Designing a minibinder against an Enterococcus thioredoxin family protein

The binder covers a patch of an Enterococcus thioredoxin family protein where a proline and a tyrosine sit at the start of a helix, bordered by loops and charged side chains. All structures and binding outcomes here come from computer prediction, and none is measured in an experiment.

Target sequence: MKETSISVSEHQKKIPVNKKIAEAYKENTKNFIQINPENLKNIVKEKRNKDIFVYFGRLSCPYCRNFVSLLTKDKLSNFDIYYIDTEDTDENLQIKKERTEYEIDSVPSFIKITKNTFIKFNIEDGNFSNFFGI

Starting binder, 64 residues: MTLKEFEALMKREGRRSDFNEERFLNLIVGEAKKHGFTEEQVKALFEKNLEQYMTEQFLKYWNQ

The two are predicted to dock like this:
């Protein structure tokens, strides 16, 4: 019942971002599984024995755009990457709550949720292969 | 201020929730010139931390 109205209202606000860079961000994130905080809670419950990889970011952040461009298909082919779009954090209490729970102070943030904890990727010095366990 | 401290300022400003590209670029160019950093030094920071689009925008603002 609400799915139709949610999708329309969520995309009304325009961000004055260059069309070329918006298309690049979409291309770089096309294989990510975009979810909301409720979806993440369910995934964590369902996949207790598997590492869960979550990217928090937004198109309007130039550091986020750079981060997703550094990921390669080969490194992503074996792992699902869940994506929580933070563009509307100020308007969405559920996103604020999830960011607080996982200590997402700023974006981009990339985390691995394990059975009992979560680990943040070190964007400055981290290695994607090591983080994925390859 | 050191170049490393300038890089930290740049990251802080570029990750703001109220980010505005024109404001960011004017601020970065202004602060860089104020502190005596060269175009080449700041360009390297853009190339290290940001996508080519942002480097191109920096160069446009620097040469105004």
């Amino acid at each position: 019942m609400k799915e139709t109205s949610i999708s329309v209202s969520e995309h009304q606000k325009k961000i004055p971002v260059n069309k070329k860079i918006a298309e690049a961000y979409k291309e770089n994130t096309k294989n990510f599984i975009q979810i909301n905080p409720e979806n993440l809670k369910n995934i964590v419950k369902e996949k207790r024995n598997k590492d869960i990889f979550v990217y928090f970011g937004r198109l309007s952040c130039p550091y986020c755009r750079n981060f997703v461009s550094l990921l390669t298909k080969d490194k992503l082919s074996n792992f699902d990457i869940y994506y929580i779009d933070t563009e509307d954090t100020d308007e969405n209490l559920q996103i604020k709550k999830e960011r607080t729970e996982y200590e997402i102070d700023s974006v981009p943030s990339f985390i691995k949720i394990t059975k009992n904890t979560f680990i943040k990727f070190n964007i400055e010095d981290g290695n994607f292969s090591n983080f994925f366990g390859i | 201020m050191t170049l490393k401290e300038f890089e930290a300022l740049m990251k802080r400003e570029g990750r703001r929730s109220d980010f505005n590209e024109e404001r960011f670029l004017n601020l970065i160019v202004g602060e860089a010139k104020k502190h005596g950093f060269t175009e080449e030094q700041v360009k390297a920071l853009f190339e290290k931390n940001l996508e080519q689009y942002m480097t191109e925008q920096f160069l446009k603002y620097w040469n105004q």

At the start, the binder's K11, R15, N49 and L50 lie against target Y63, while its F19, L50 and M54 rest on target P62. Each round makes a substitution in the running best and is compared with it. Substitutions always refer to the binder.

Round 1. Does R15A damage predicted binding to the target? Result: It does; predicted binding suffers. From the binder's first helix, R15 leans on target Y63 and hydrogen bonds to S106 and the backbone of V107. Alanine keeps only the backbone hydrogen bond to target R58, which suggests that the long, polar side chain is doing useful work. R15 stays.

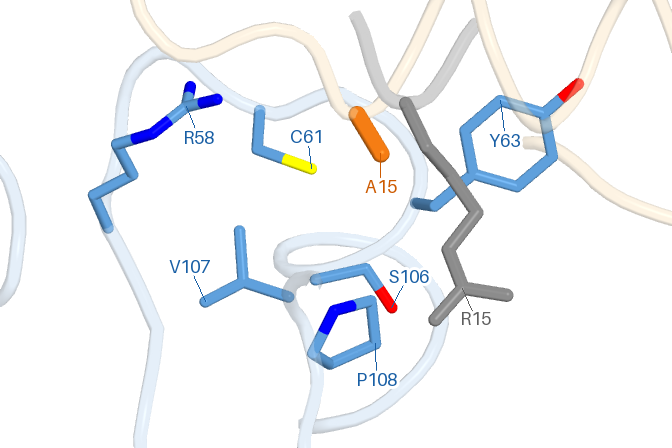
R15A near target R58, Y63, S106 and V107, with the old side chain gray, the new one orange and target residues blue. These views use one predicted model apiece and draw its polar contacts as dashes; the discussion ignores those that don't recur across predictions.

Round 2. How does K11R change predicted binding? Result: It boosts predicted binding. Lysine, also in the first helix, touches target Y63 and forms a salt bridge with E124. Arginine keeps both and also packs against E124, while binder R15 gains contact with target V107. The broader tip of arginine may make for a closer fit. K11R enters the running best.

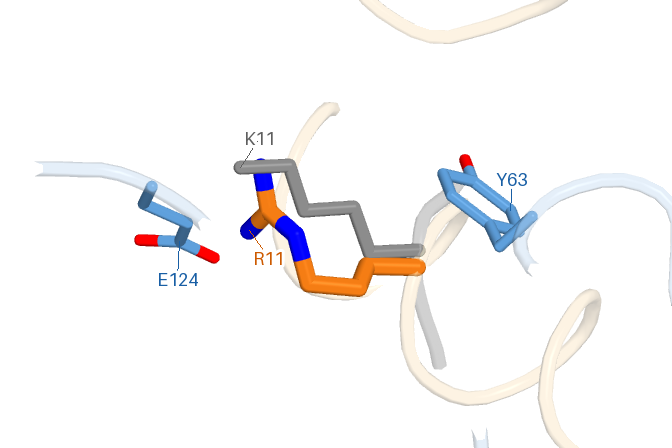
K11R beside target Y63 and E124.

Round 3. True or false: is L50F predicted to make the binder weaker? Result: True, and by a large margin. L50 sits in a binder loop against target P62 and Y63. Phenylalanine touches the same residues, and binder R11 even gains a backbone hydrogen bond to Y63, so the contacts do not explain the loss. A rigid ring may fit less well here than branched leucine, which stays.

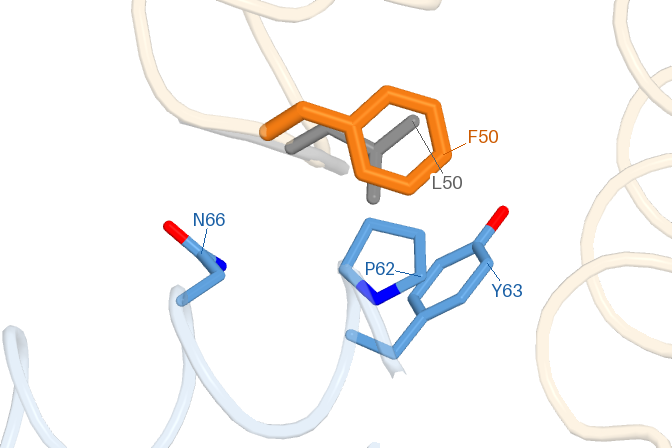
L50F beside target P62, Y63 and N66.

Round 4. Does N49Q harm modelled binding? Result: It does, severely. N49, in the binder's third helix, rests on target Y63 and makes a backbone hydrogen bond to N66. With glutamine, the binder cannot be placed reliably on the target. The amide group is unchanged, so the extra carbon may be more than this spot can accommodate. N49 is kept.

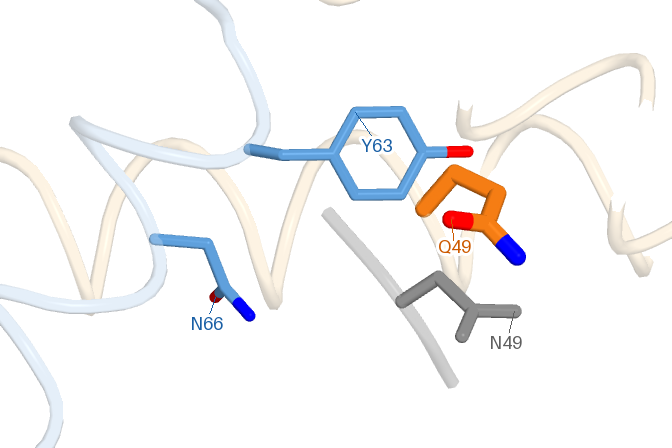
N49Q laid onto the earlier design's pose, near target Y63 and N66.

Round 5. What does S17D do to predicted binding? Result: It strengthens predicted binding. Serine, in the loop after the binder's first helix, only grazes target R58 and D90. Aspartate forms salt bridges with target R58 and R99, so the gain probably comes from placing a negative charge beside these positive side chains. The running best now carries K11R + S17D.

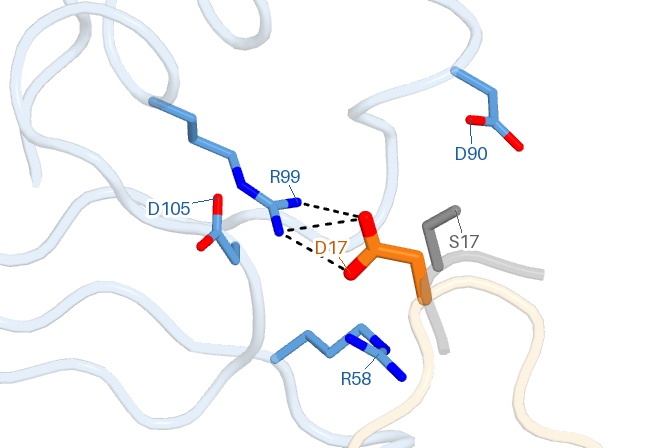
S17D among target R58, D90, R99 and D105.

Round 6. True or false: does E51D weaken the binder in the prediction? Result: False; predicted binding barely shifts. Loop residue E51 lies along target R65 and forms a salt bridge with it. The shorter aspartate loses the packing but keeps the bridge, suggesting that charge matters more than length. A salt bridge that the running best makes from binder R15 to target E124 also disappears. With no clear gain, E51 stays.

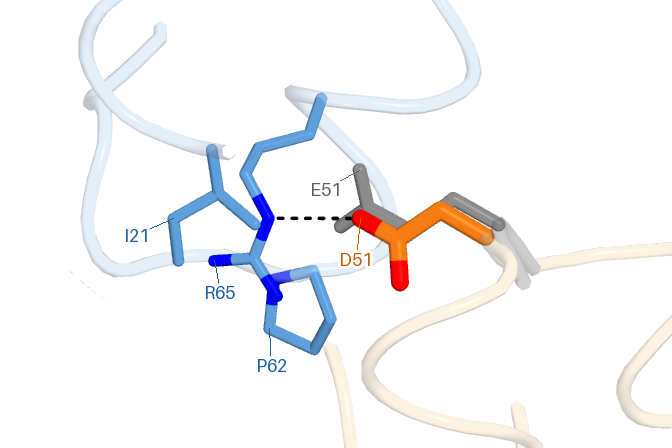
E51D near target I21, P62 and R65.

Round 7. Does R15L damage predicted binding? Result: It does; predicted binding falls. In the running best, R15 packs against target Y63 and the S106 to P108 loop, hydrogen bonds to S106 and the backbone of V107 and P108, and pairs with E124. Leucine retains only the Y63 contact. Like alanine, it cannot donate side-chain hydrogen bonds, which this loop appears to need. R15 remains.

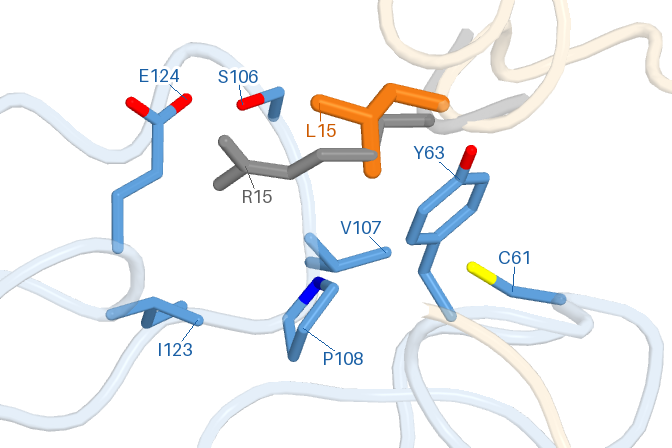
R15L near target Y63, S106, V107, P108 and E124.

Round 8. How does R11Q affect modelled binding? Result: It leaves modelled binding about as it is. Glutamine still packs against target Y63 and E124, and a hydrogen bond to E124 replaces the salt bridge. Positive charge therefore seems optional. Arginine and glutamine share the packing on E124 that the original lysine lacks, which may be what counts. The running best keeps R11.

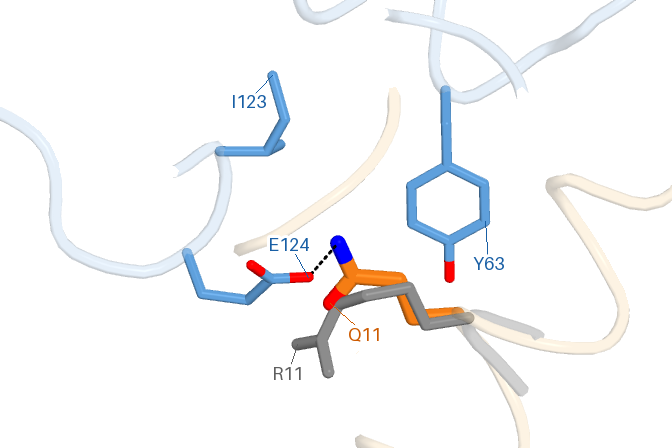
R11Q beside target Y63, I123 and E124.

Round 9. True or false: is F19L expected to weaken binding? Result: True, the binder is predicted to be weaker. Both side chains reach from a binder loop to target P62. Binder R15 loses its bridge to target E124, but that happens without penalty in round 6, so the contacts leave the drop unexplained. Aromatic faces often stack well on proline, and leucine may cover it less effectively. F19 stays.

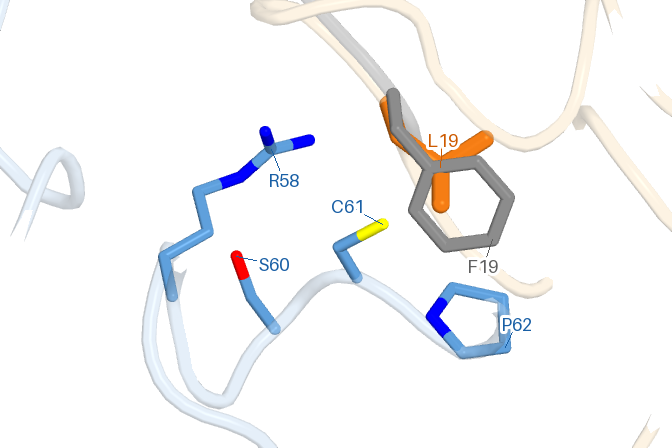
F19L near target R58, S60, C61 and P62.

Round 10. Does E22K hurt predicted binding? Result: It doesn't; predicted binding is stable. Position 22, in the binder's second helix, makes no lasting contact with the target as either residue, which probably explains why reversing its charge matters so little. The bridge from binder R15 to target E124 again drops out. E22K is not adopted.

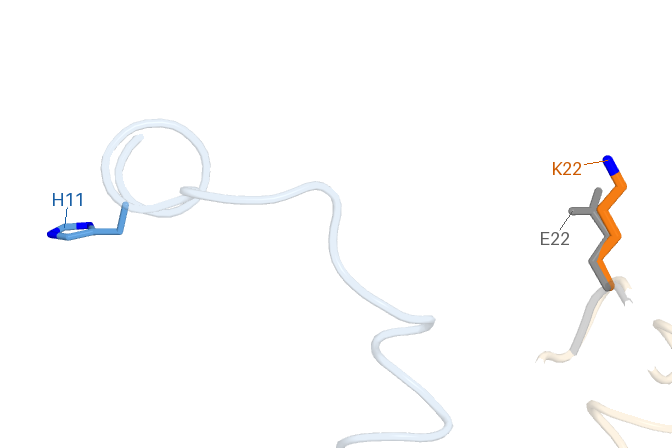
E22K with target H11.

Round 11. How does Y53T change predicted binding? Result: It erodes predicted binding. From the binder's fourth helix, Y53 lies against target N18 and I21. The much smaller threonine touches only I21. Giving up that coverage with no new interaction in exchange is a plausible cause. Y53 is retained.

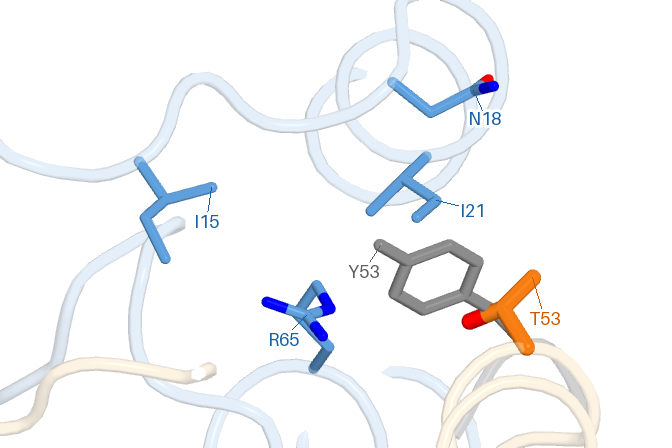
Y53T near target I15, N18, I21 and R65.

Round 12. True or false: does D17P give a weaker binder in the prediction? Result: True, predicted binding weakens. Proline merely brushes target R58, and the salt bridges from aspartate to R58 and R99 are gone. It may also constrain the binder's loop, but the poorer showing of both serine and proline points to the missing charge. D17 stays.

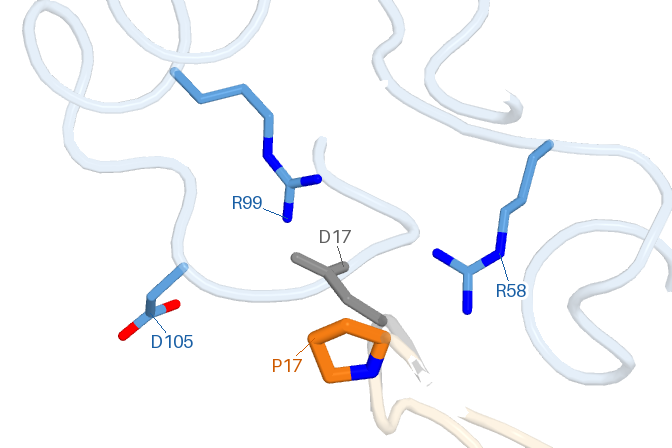
D17P near target R58, R99 and D105.

Round 13. Does R16E damage modelled binding? Result: It doesn't; modelled binding holds steady. This binder loop residue hydrogen bonds to target R58 through its backbone, which glutamate does just as arginine does, so the side chain seems to matter little. Binder R15 loses its bridge to target E124 without evident cost. The running best keeps R16.

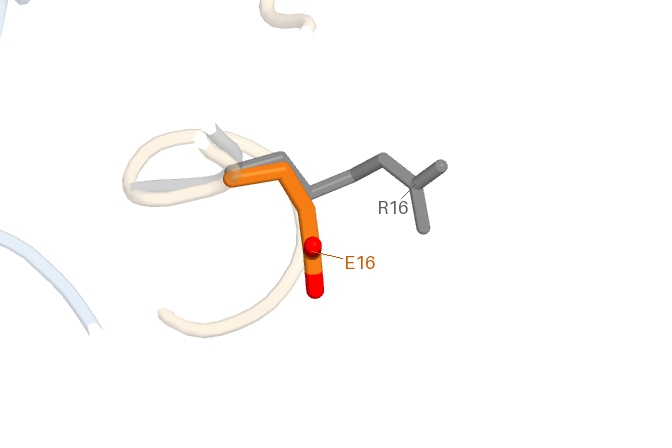
R16E, with no target residue close enough to be drawn.

Round 14. What does Y53D do to predicted binding? Result: It leaves predicted binding much the same. Like threonine, aspartate keeps target I21 and loses N18, but it also forms a salt bridge with R65. Binder E51 gives up its own bridge to R65 and settles against target N66, and R15 loses its bridge to target E124. The rearranged contacts may offset the missing ring. Y53 stays.

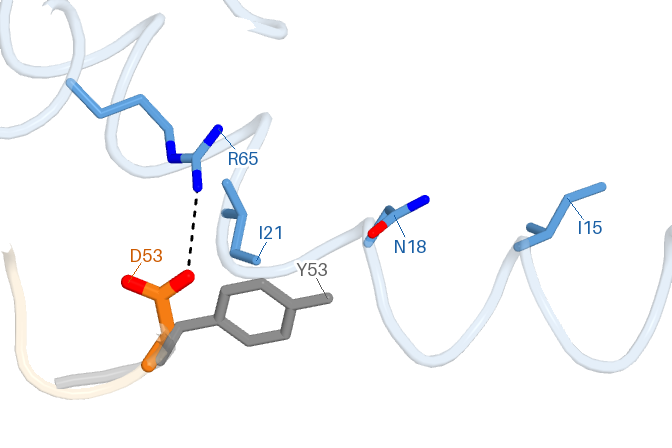
Y53D near target I15, N18, I21 and R65.

Round 15. True or false: is E51Y predicted to weaken the binder? Result: True, predicted binding is far weaker. Tyrosine leaves target R65, lying instead against N66 and S69 and hydrogen bonding to S69. The bridge from binder R15 to target E124 is lost too. Unlike in round 14, no other acid takes over at R65, and the new contacts apparently cannot compensate. E51 is kept.

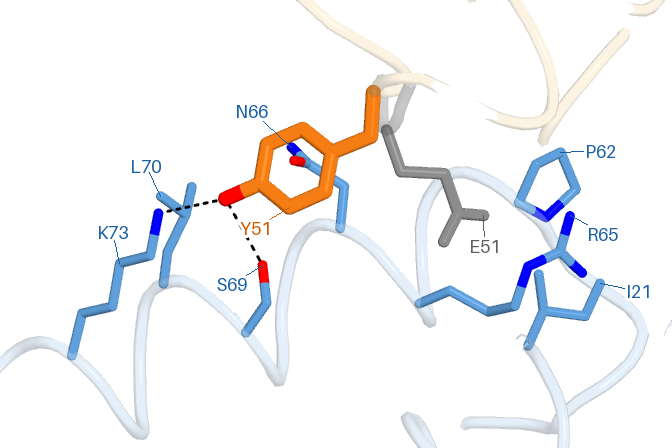
E51Y near target R65, N66, S69 and L70.

Round 16. Does E51W harm predicted binding? Result: It does; predicted binding suffers badly. Tryptophan hydrogen bonds to target N66 and spreads over N66, S69 and L70, but loses the packing and salt bridge with R65. Set beside aspartate and tyrosine, this suggests that touching more of the target helix is a poor trade for the charge pair. E51 remains.

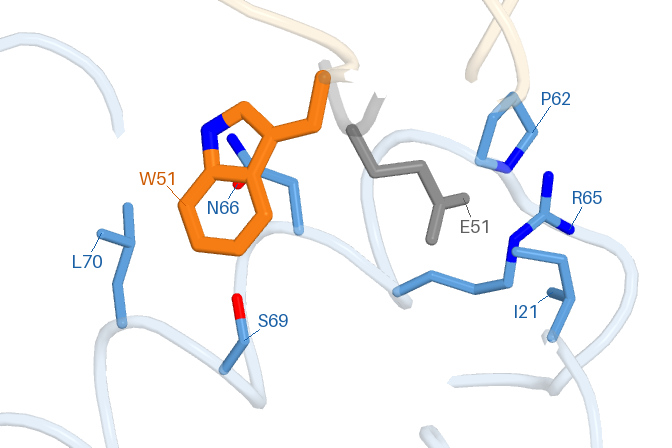
E51W near target R65, N66, S69 and L70.

Round 17. How does L50W change modelled binding? Result: It erodes modelled binding sharply. Leucine fits against target P62 and Y63, whereas tryptophan yields no trustworthy placement of the binder, so its contacts cannot be read. Together with phenylalanine, this suggests little room for a bulky ring. L50 stays.

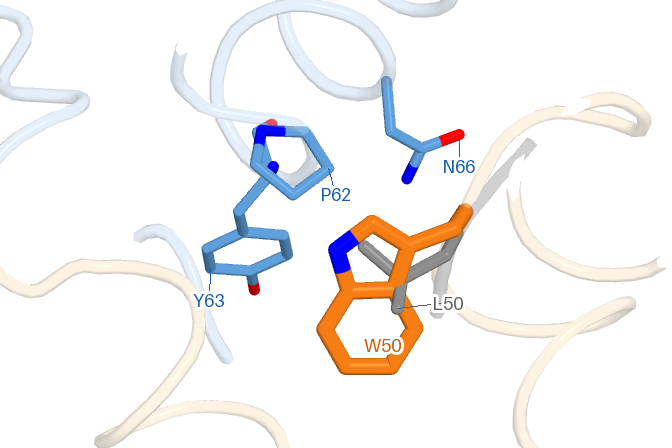
L50W beside target P62, Y63 and N66.

Round 18. True or false: is L50Y expected to make the binder weaker? Result: True, it is predicted to be much weaker. With tyrosine replacing leucine at target P62 and Y63, the binder's position again becomes uncertain. The ring probably fits poorly, and its hydroxyl adds polarity to a largely nonpolar contact. L50 is retained.

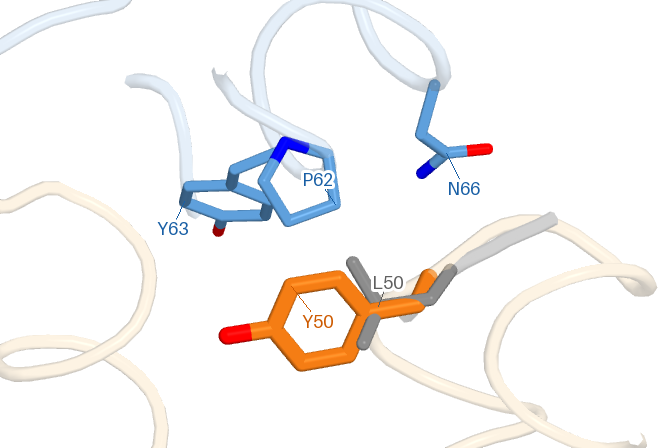
L50Y beside target P62, Y63 and N66.

Round 19. Does L50K damage predicted binding? Result: It does, heavily. Lysine also leaves the model without a dependable arrangement of the complex. It is flexible and has no ring, but would bring a charge to where leucine meets target P62 and Y63. The position thus appears sensitive to both shape and polarity, and L50 stays.

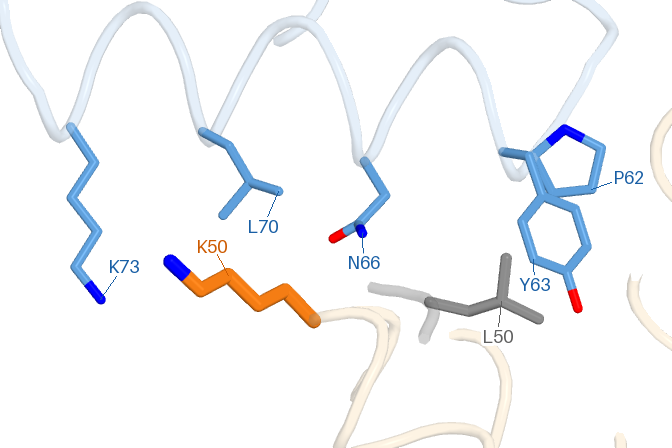
L50K laid onto the earlier design's pose, near target P62, Y63 and N66.

The best design overall is the starting binder with K11R + S17D. Its predicted binding is far better than at the start, and its interface is modelled with confidence.

Final sequence: MTLKEFEALMRREGRRDDFNEERFLNLIVGEAKKHGFTEEQVKALFEKNLEQYMTEQFLKYWNQ

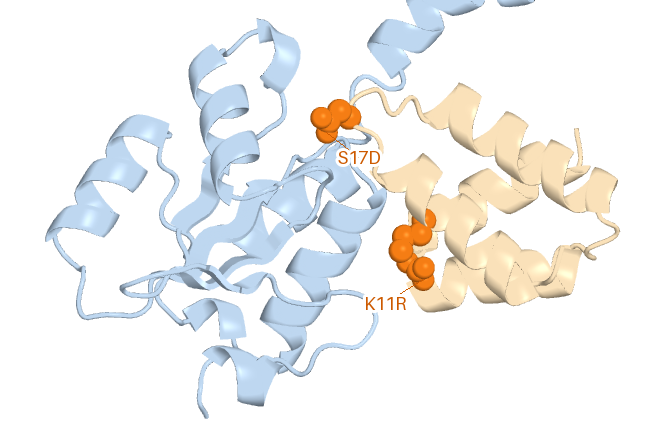
The whole final complex, with the target pale blue, the binder pale orange and the side chains that differ from the start as orange spheres.

So what does this target want from a binder? At target P62 and Y63, the predictions favor a close fit from binder L50, N49 and F19. M54 also touches P62 but is untested. Binder R15 is favored for reaching the target's S106 to P108 loop with hydrogen bonds, although its salt bridge to E124 seems dispensable. At binder position 11, arginine or glutamine suits target Y63 and E124.

Around this center, the predictions favor acids facing the target's arginines: aspartate at binder position 17 for R58 and R99, and glutamate or aspartate at 51 for R65. Binder position 53, beside target I21, accepts tyrosine or aspartate, while positions 16 and 22 tolerate a reversal of charge. The predictions argue against rings or lysine at 50, a longer amide at 49, rings at 51, alanine or leucine at 15, leucine at 19, threonine at 53, and removing the acid at 17.